A binder for the toxin CcdB has to suit a chemically mixed surface, where hydrophobic side chains on strands and helices lie beside loops rich in charged and polar groups. Covering the greasy parts releases water, but burying a polar group is costly unless it finds a partner. All structures and binding effects described here came from computation, and none was measured experimentally.

The target sequence: MAQFDVFRLDADTMVVDVQSDFHEGLRSRLTVPVQEVDVAGHRAKTRLNPIVVMNGQNFVVMTEWAASVPDGLLRQPVGSLADHRDVIIGAFDMLLTGF

The starting binder, two helices joined by a loop: PSKEETKEQFIAIFYVNKRIIIDLYIKFNPIGSEDAFSFEELIDSIRQNKKFIMTLIRLVDEQ

The predicted pose of the binder on its target:
Amino acid sequence: MAQFDVFRLDADTMVVDVQSDFHEGLRSRLTVPVQEVDVAGHRAKTRLNPIVVMNGQNFVVMTEWAASVPDGLLRQPVGSLADHRDVIIGAFDMLLTGF
Amino acid sequence: PSKEETKEQFIAIFYVNKRIIIDLYIKFNPIGSEDAFSFEELIDSIRQNKKFIMTLIRLVDEQ
């Protein structure tokens, strides 16, 4: 698996793996849920909860919902958000520093 | 870590995330937004985060 791979955990739940590949070999991955824009239900700060595109669909990155999960839950990825790396990292910068 | 320890960690994560969500909504309110966050939207955000954590707990149980 690679950083920014997206996994579907069930019918309603998708997460992006945001853990650096430098930390490969750990038994867990830091993940963040992504939700379809209409499901998010509000217009959060764009930088903290950015809108990203995967497979022609728009998702909101729920940065403050981050959770470390066992890597055994992360099987076949359904896509990748590597093209949005800078925006996702910027969301964590906003969460951690306010800048 | 055992299954039980992992589930306890997810429960702890839920409470941390809930506090962050509440603090963000109360303290910052969307800047310049014509659609200010409502109390209903705050409650829905907490509920959706809880649903995410409960999904993680269930999936660990099913391993």
């Amino acid at each position: 698996m690679a950083q920014f791979d997206v996994f579907r955990l069930d019918a309603d739940t998708m997460v992006v793996d945001v853990q650096s590949d430098f930390h490969e070999g750990l038994r867990s991955r830091l993940t963040v849920p992504v939700q379809e824009v209409d499901v998010a239900g509000h217009r959060a700060k764009t930088r903290l909860n950015p809108i990203v595109v995967m497979n022609g669909q728009n998702f909101v990155v729920m940065t403050e919902w981050a959770a470390s999960v066992p890597d055994g839950l992360l099987r076949q990825p359904v896509g990748s958000l590597a093209d949005h790396r800078d925006v996702i990292i910027g969301a964590f910068d906003m969460l951690l520093t306010g800048f | 870590p055992s299954k039980e320890e992992t589930k306890e960690q997810f429960i702890a994560i839920f409470y941390v995330n809930k506090r962050i969500i509440i603090d963000l909504y109360i303290k910052f309110n969307p800047i310049g937004s014509e659609d200010a966050f409502s109390f209903e939207e705050l409650i829905d955000s907490i509920r959706q985060n809880k649903k995410f954590i409960m999904t993680l707990i269930r999936l660990v149980d099913e391993q």

Each trial mutated the best design so far, called the reference. Target residues are always identified as CcdB's or the target's; all others belong to the binder.

The first trial, p.Asn17Leu/p.Tyr25Leu/p.Phe28Met, altered helix 1, where Asn17 lay against CcdB's Trp65, Tyr25 hydrogen-bonded to its His42, and Phe28 rested on its Lys45. The predicted effect was negative, and the variant could not be placed reliably. Losing polar groups and aromatic surface may both have contributed.

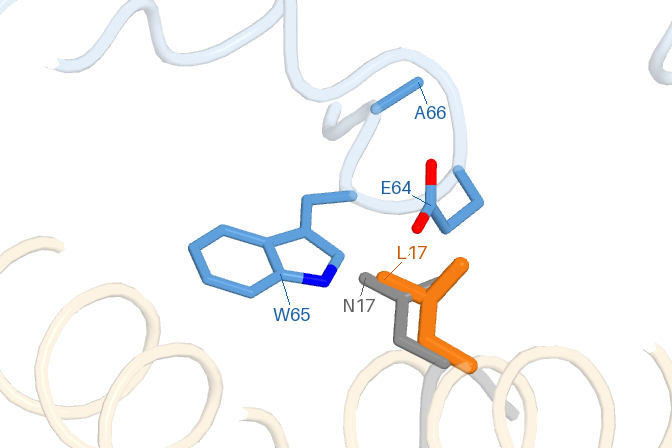
The p.Asn17Leu site with target Glu64, Trp65 and Ala66, showing the old side chain in gray, the new one in orange and target residues in blue. Throughout, dashed lines are the polar contacts of just the one model drawn; the description keeps to bonds found in a majority of the models.

Next came p.Ile13Val/p.Phe52Leu. Ile13 touched CcdB's Ala67, while Phe52, on helix 2, covered the target's Thr13, Val15, Pro33 and Ala67. Predicted affinity decreased, and the binding position became uncertain. Both replacements were smaller, so they may have left this hydrophobic patch underfilled.

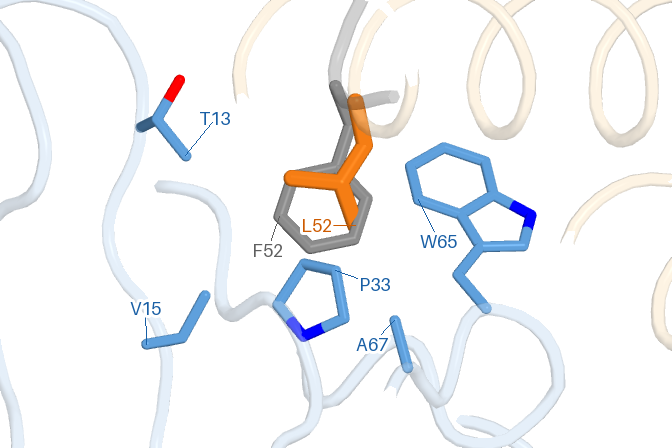
The p.Phe52Leu site with target Thr13, Val15, Pro33 and Ala67.

With p.Ile13Asp/p.Tyr25Arg, charged residues replaced those facing CcdB's Ala67 and His42. The pair was predicted to be strongly deleterious. No dependable pose emerged, but a carboxylate beside an alanine methyl group would plausibly lose water without gaining a partner.

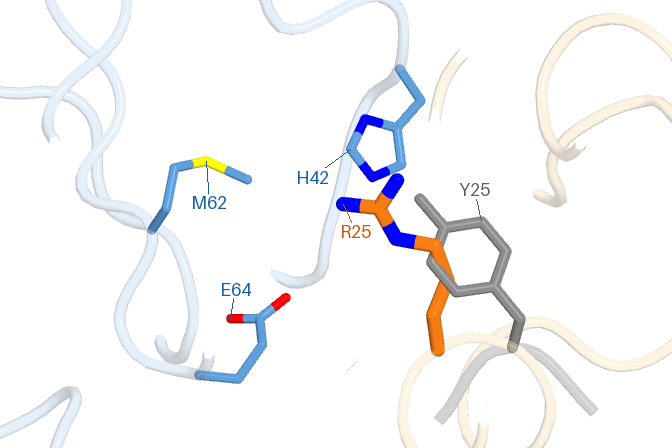
The p.Tyr25Arg variant overlaid on the earlier pose, with target His42, Met62 and Glu64.

The trial p.Ile13Tyr/p.Phe37Asn/p.Lys51Asn changed the residue against CcdB's Ala67, a loop ring against its His42, and a lysine salt-bridged to its Asp12. The modelled interface deteriorated sharply, again without a trustworthy placement. Crowding at position 13 or either lost interaction could have been responsible.

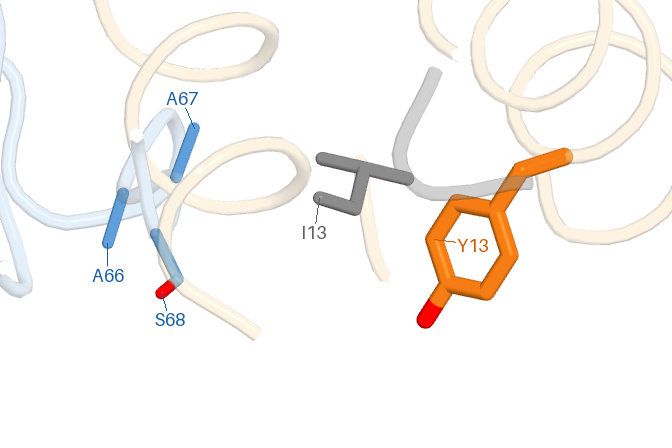
The p.Ile13Tyr variant overlaid on the earlier pose, with target Ala66, Ala67 and Ser68.

In p.Phe28Trp/p.Phe37Tyr, the rings against CcdB's Lys45 and His42 were exchanged for other aromatics. This was predicted to be helpful and became the reference. Trp28 just grazed the target's Met94, while Tyr37 kept the histidine contact and hydrogen-bonded to the target's Glu64. That bond may have helped, though the two mutations were not separated.

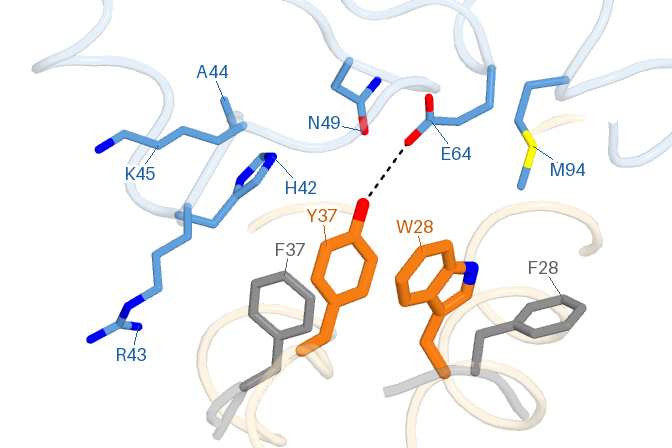
The p.Phe28Trp and p.Phe37Tyr sites with target His42, Lys45, Glu64 and Met94.

The single mutation p.Lys18Leu concerned a helix 1 residue with no lasting hold on CcdB. Predicted affinity increased, and the leucine was carried forward. It stayed off the target too, but Trp28 now reached CcdB's Gly98 and the backbones of Asp35 and Ala36 bonded to its Arg43, while Thr6 left its Pro70. Leucine may have acted indirectly, by steadying the binder's fold.

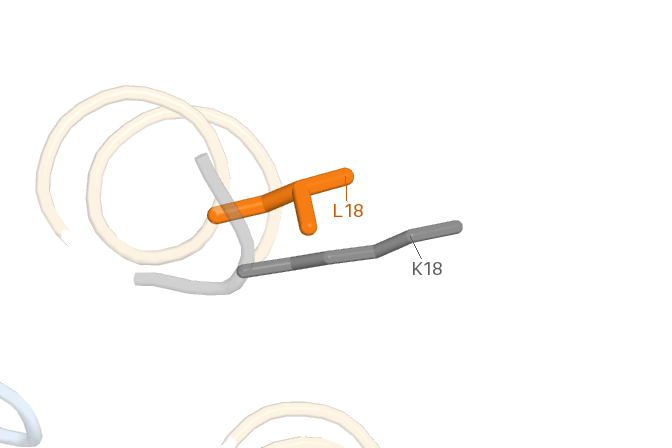
The p.Lys18Leu site, with no target residue near enough to draw.

Then p.Ile21Thr/p.Glu34Ala shortened a helix 1 residue resting on CcdB's Glu64 and a loop residue brushing its Thr46. The pair was predicted to be harmful. Thr21 only skimmed the target's Glu64 and Trp65, Ala34 made no persistent contact, and Trp28 lost the target's Leu48 and Gly98. Looser packing probably outweighed a regained salt bridge from Lys51 to CcdB's Asp12.

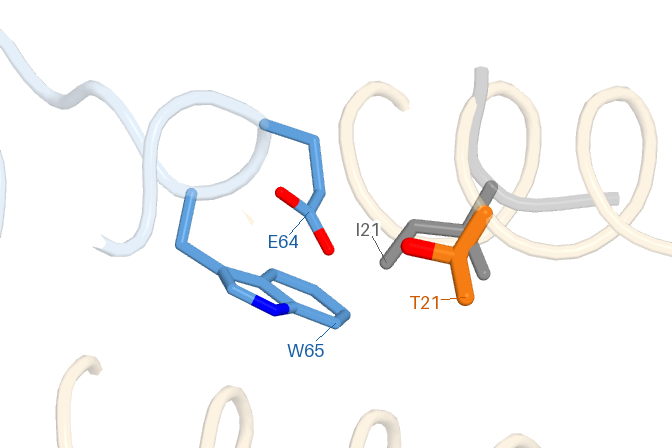
The p.Ile21Thr site with target Glu64 and Trp65.

The mutation p.Asn49Asp put a charge on a helix 2 residue lying against CcdB's Trp65. The modelled interface deteriorated. Asp49 still touched the indole, but the Trp28 contact with the target's Gly98 and the loop's backbone bonds to its Arg43 disappeared. A carboxylate may have been costly to bury against this ring.

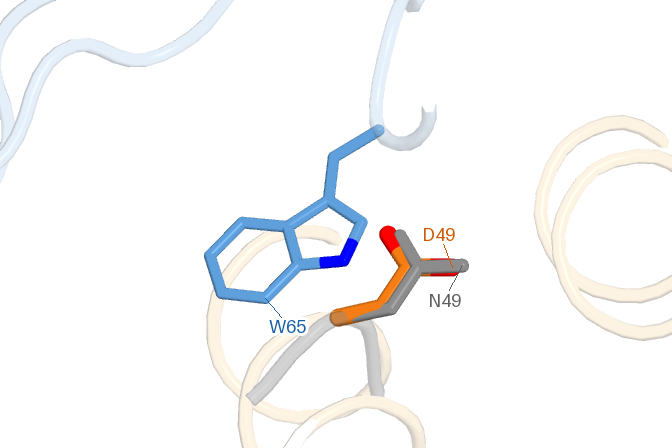
The p.Asn49Asp site with target Trp65.

At the same position beside CcdB's Trp65, p.Asn49Ser introduced a smaller polar group. It was predicted to be neutral, so the reference kept asparagine. Serine preserved the contact, suggesting that aspartate's problem had been its charge and that the amide was dispensable.

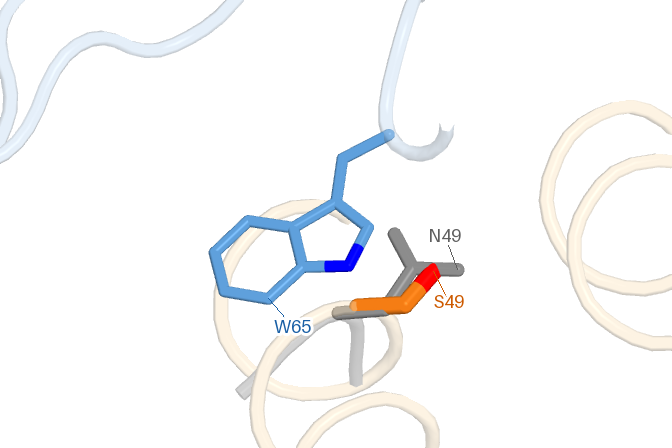
The p.Asn49Ser site with target Trp65.

The trial p.Asp35Pro/p.Ala36Gly altered the loop. Both old residues bonded through their backbones to CcdB's Arg43. Asp35 also hydrogen-bonded to the backbone of the target's Arg47 and Leu48, formed a salt bridge with that arginine and touched the target's Met94. Predicted affinity decreased steeply. Neither new residue engaged CcdB, and Trp28 lost the target's Met94 and Gly98. Proline could not replace the carboxylate, and both substitutions may have reshaped the loop.

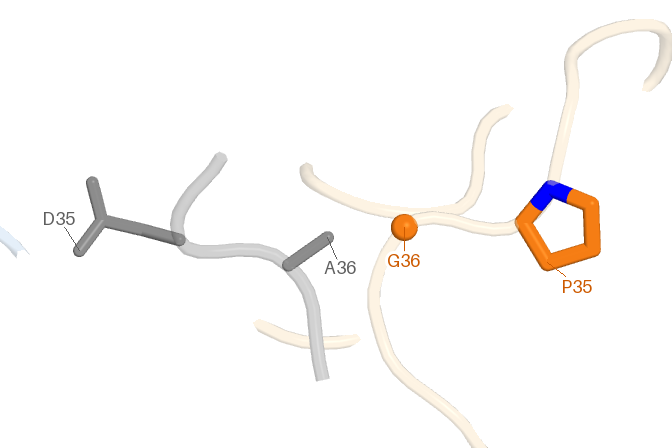
The p.Asp35Pro and p.Ala36Gly sites, with the old binder overlaid on the new pose and no target residue within drawing range.

In p.Glu34Asp/p.Asp35Gly/p.Gln48Leu, the residues replaced were the glutamate brushing CcdB's Thr46, the aspartate gripping its Arg47 and Leu48, and a helix 2 glutamine on its Trp65. The predicted effect was strongly negative. Leu48 of the binder kept the tryptophan contact, but both loop positions disengaged. An acid at 34 apparently could not stand in for one at 35.

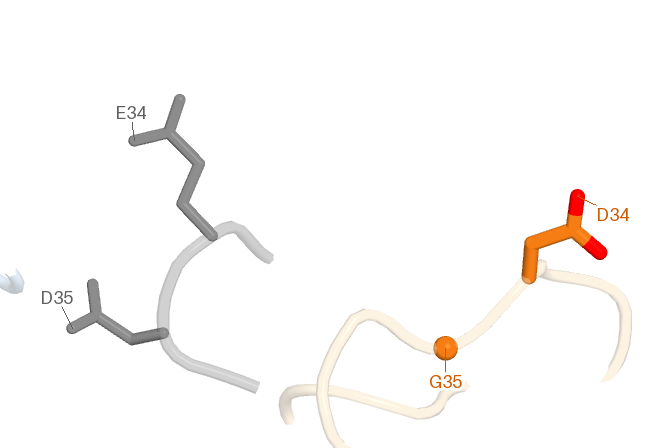
The p.Glu34Asp and p.Asp35Gly sites, with the old binder overlaid on the new pose and no target residue close by.

Aromatic residues were the subject of p.Phe10Leu/p.Trp28Leu/p.Tyr37Phe. Phe10 lay on CcdB's Pro70, Trp28 spanned its Leu48, Met94 and Gly98, and Tyr37 touched its Arg43 while bonding to its Glu64. The set was predicted to be very harmful. Leu10 only brushed the target's Ser68, Leu28 lost contact, and Phe37 rested on the target's His42 without the hydrogen bond. The leucines probably lacked the reach of the rings.

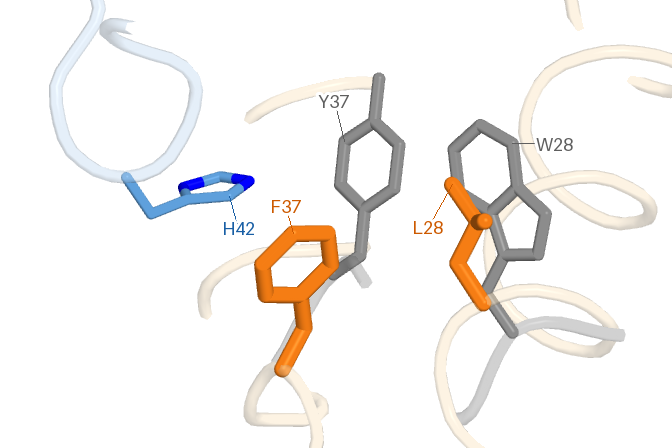
The p.Trp28Leu and p.Tyr37Phe sites with target His42, the old binder overlaid on the new pose.

The trial p.Phe10Ser/p.Asn17His/p.Trp28Ile replaced the same two helix 1 rings, along with Asn17, which touched CcdB's Trp65 and bonded to the backbone of its Ala66. The modelled interface deteriorated greatly. His17 reproduced the asparagine's contacts, whereas Ser10 and Ile28 made no stable ones, making the missing rings the likelier cause.

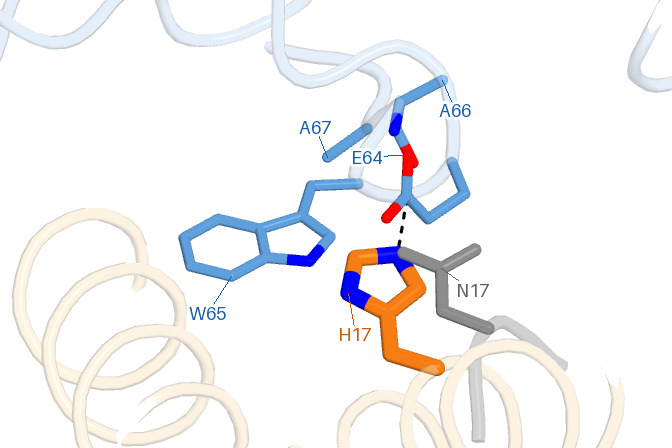
The p.Asn17His site with target Glu64, Trp65 and Ala66.

With p.Asp35Glu/p.Gln48Gly, the loop acid at CcdB's Arg47 grew longer and the side chain on its Trp65 was removed. The pair was predicted to be beneficial and entered the reference. Glu35 kept the hydrogen bonds to the target's Arg43, Arg47 and Leu48 and lay against its Thr46, although the salt bridge was gone. Gly48 hardly met the tryptophan. Backbone recognition may therefore have mattered more than ion pairing, but neither mutation was tested alone.

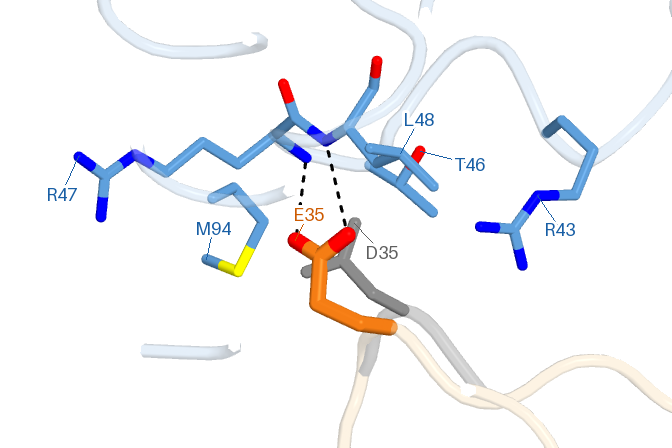
The p.Asp35Glu site with target Arg43, Thr46, Arg47, Leu48 and Met94.

The trial p.Pro30Lys/p.Tyr37Met/p.Ser45Asp changed a helix 1 proline away from the target, the tyrosine at CcdB's Arg43 and Glu64, and a helix 2 serine hydrogen-bonded to its Trp65. Predicted affinity increased, and all three were retained. Lys30 and Met37 made no regular contact, while Asp45 kept the tryptophan bonds despite approaching the like-charged target Glu64. Asp44 gained a salt bridge to CcdB's Arg43, Asn17 bonded to its Glu64 backbone, and Phe52 reached its Trp65. These gains may have offset losing the tyrosine's bond and some Glu35 contacts.

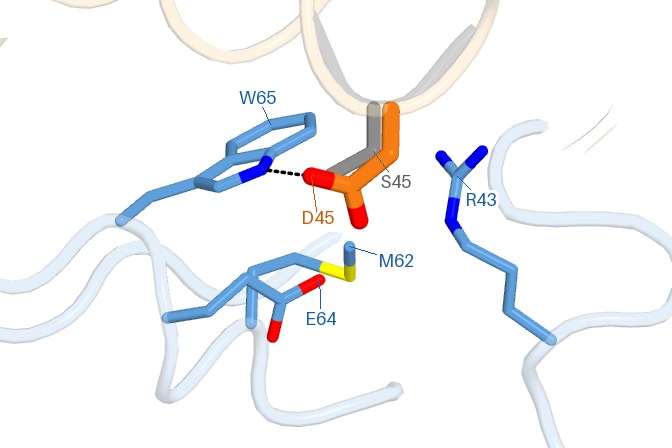
The p.Ser45Asp site with target Arg43, Met62, Glu64 and Trp65.

The conservative pair p.Phe39Tyr/p.Ile43Leu involved helix 2 residues that had no sustained contact with CcdB. It was predicted to be severely deleterious, and the reference stood. The new residues also stayed off the target, and only the Trp28 contact with CcdB's Gly98 was lost. The contacts did not explain so large a drop; disturbed packing within the binder was one possibility.

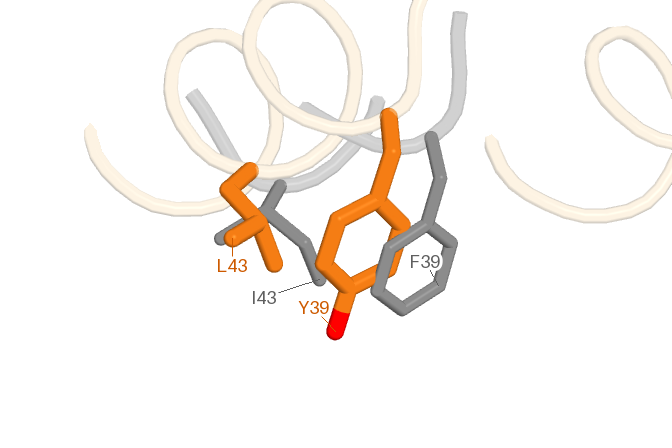
The p.Phe39Tyr and p.Ile43Leu sites, with no target residue near enough to show.

The best design overall carried p.Lys18Leu/p.Phe28Trp/p.Pro30Lys/p.Asp35Glu/p.Tyr37Met/p.Ser45Asp/p.Gln48Gly. It was predicted to bind far better than the start, with a confidently modelled interface.

Its sequence: PSKEETKEQFIAIFYVNLRIIIDLYIKWNKIGSEEAMSFEELIDDIRGNKKFIMTLIRLVDEQ

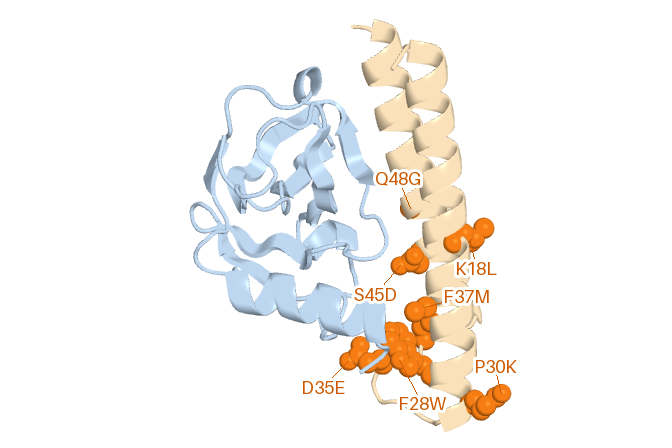
The final complex, with the target in pale blue, the binder in pale orange and side chains that differ from the start as orange spheres.

For this target, the predictions favored broad hydrophobic coverage with a few well-placed polar groups. The best design had Phe10 over CcdB's Val69 and Pro70, Ile13 on its Ala67, Ile21 against its Glu64, and Phe52 across its Thr13, Val15, Pro33 and Trp65. Trp28 covered the target's Leu48 and Met94 and hydrogen-bonded to its Gly98 backbone. Variants shrinking any of these fared worse, though always alongside other mutations.

Among polar groups, the models favored an acid at 35 facing the backbone of CcdB's Arg47, and hydrogen-bonding side chains at 17 and 45 around its residues 64 to 66. Asp44 and Arg58 supplied salt bridges to the target's Arg43 and Asp10. Position 49 accepted a small, uncharged polar residue. The predictions argued against aspartate there, against proline or glycine at 35, and against treating noncontacting positions as free: leucine was favored at 18, and Phe39 and Ile43 were best left in place.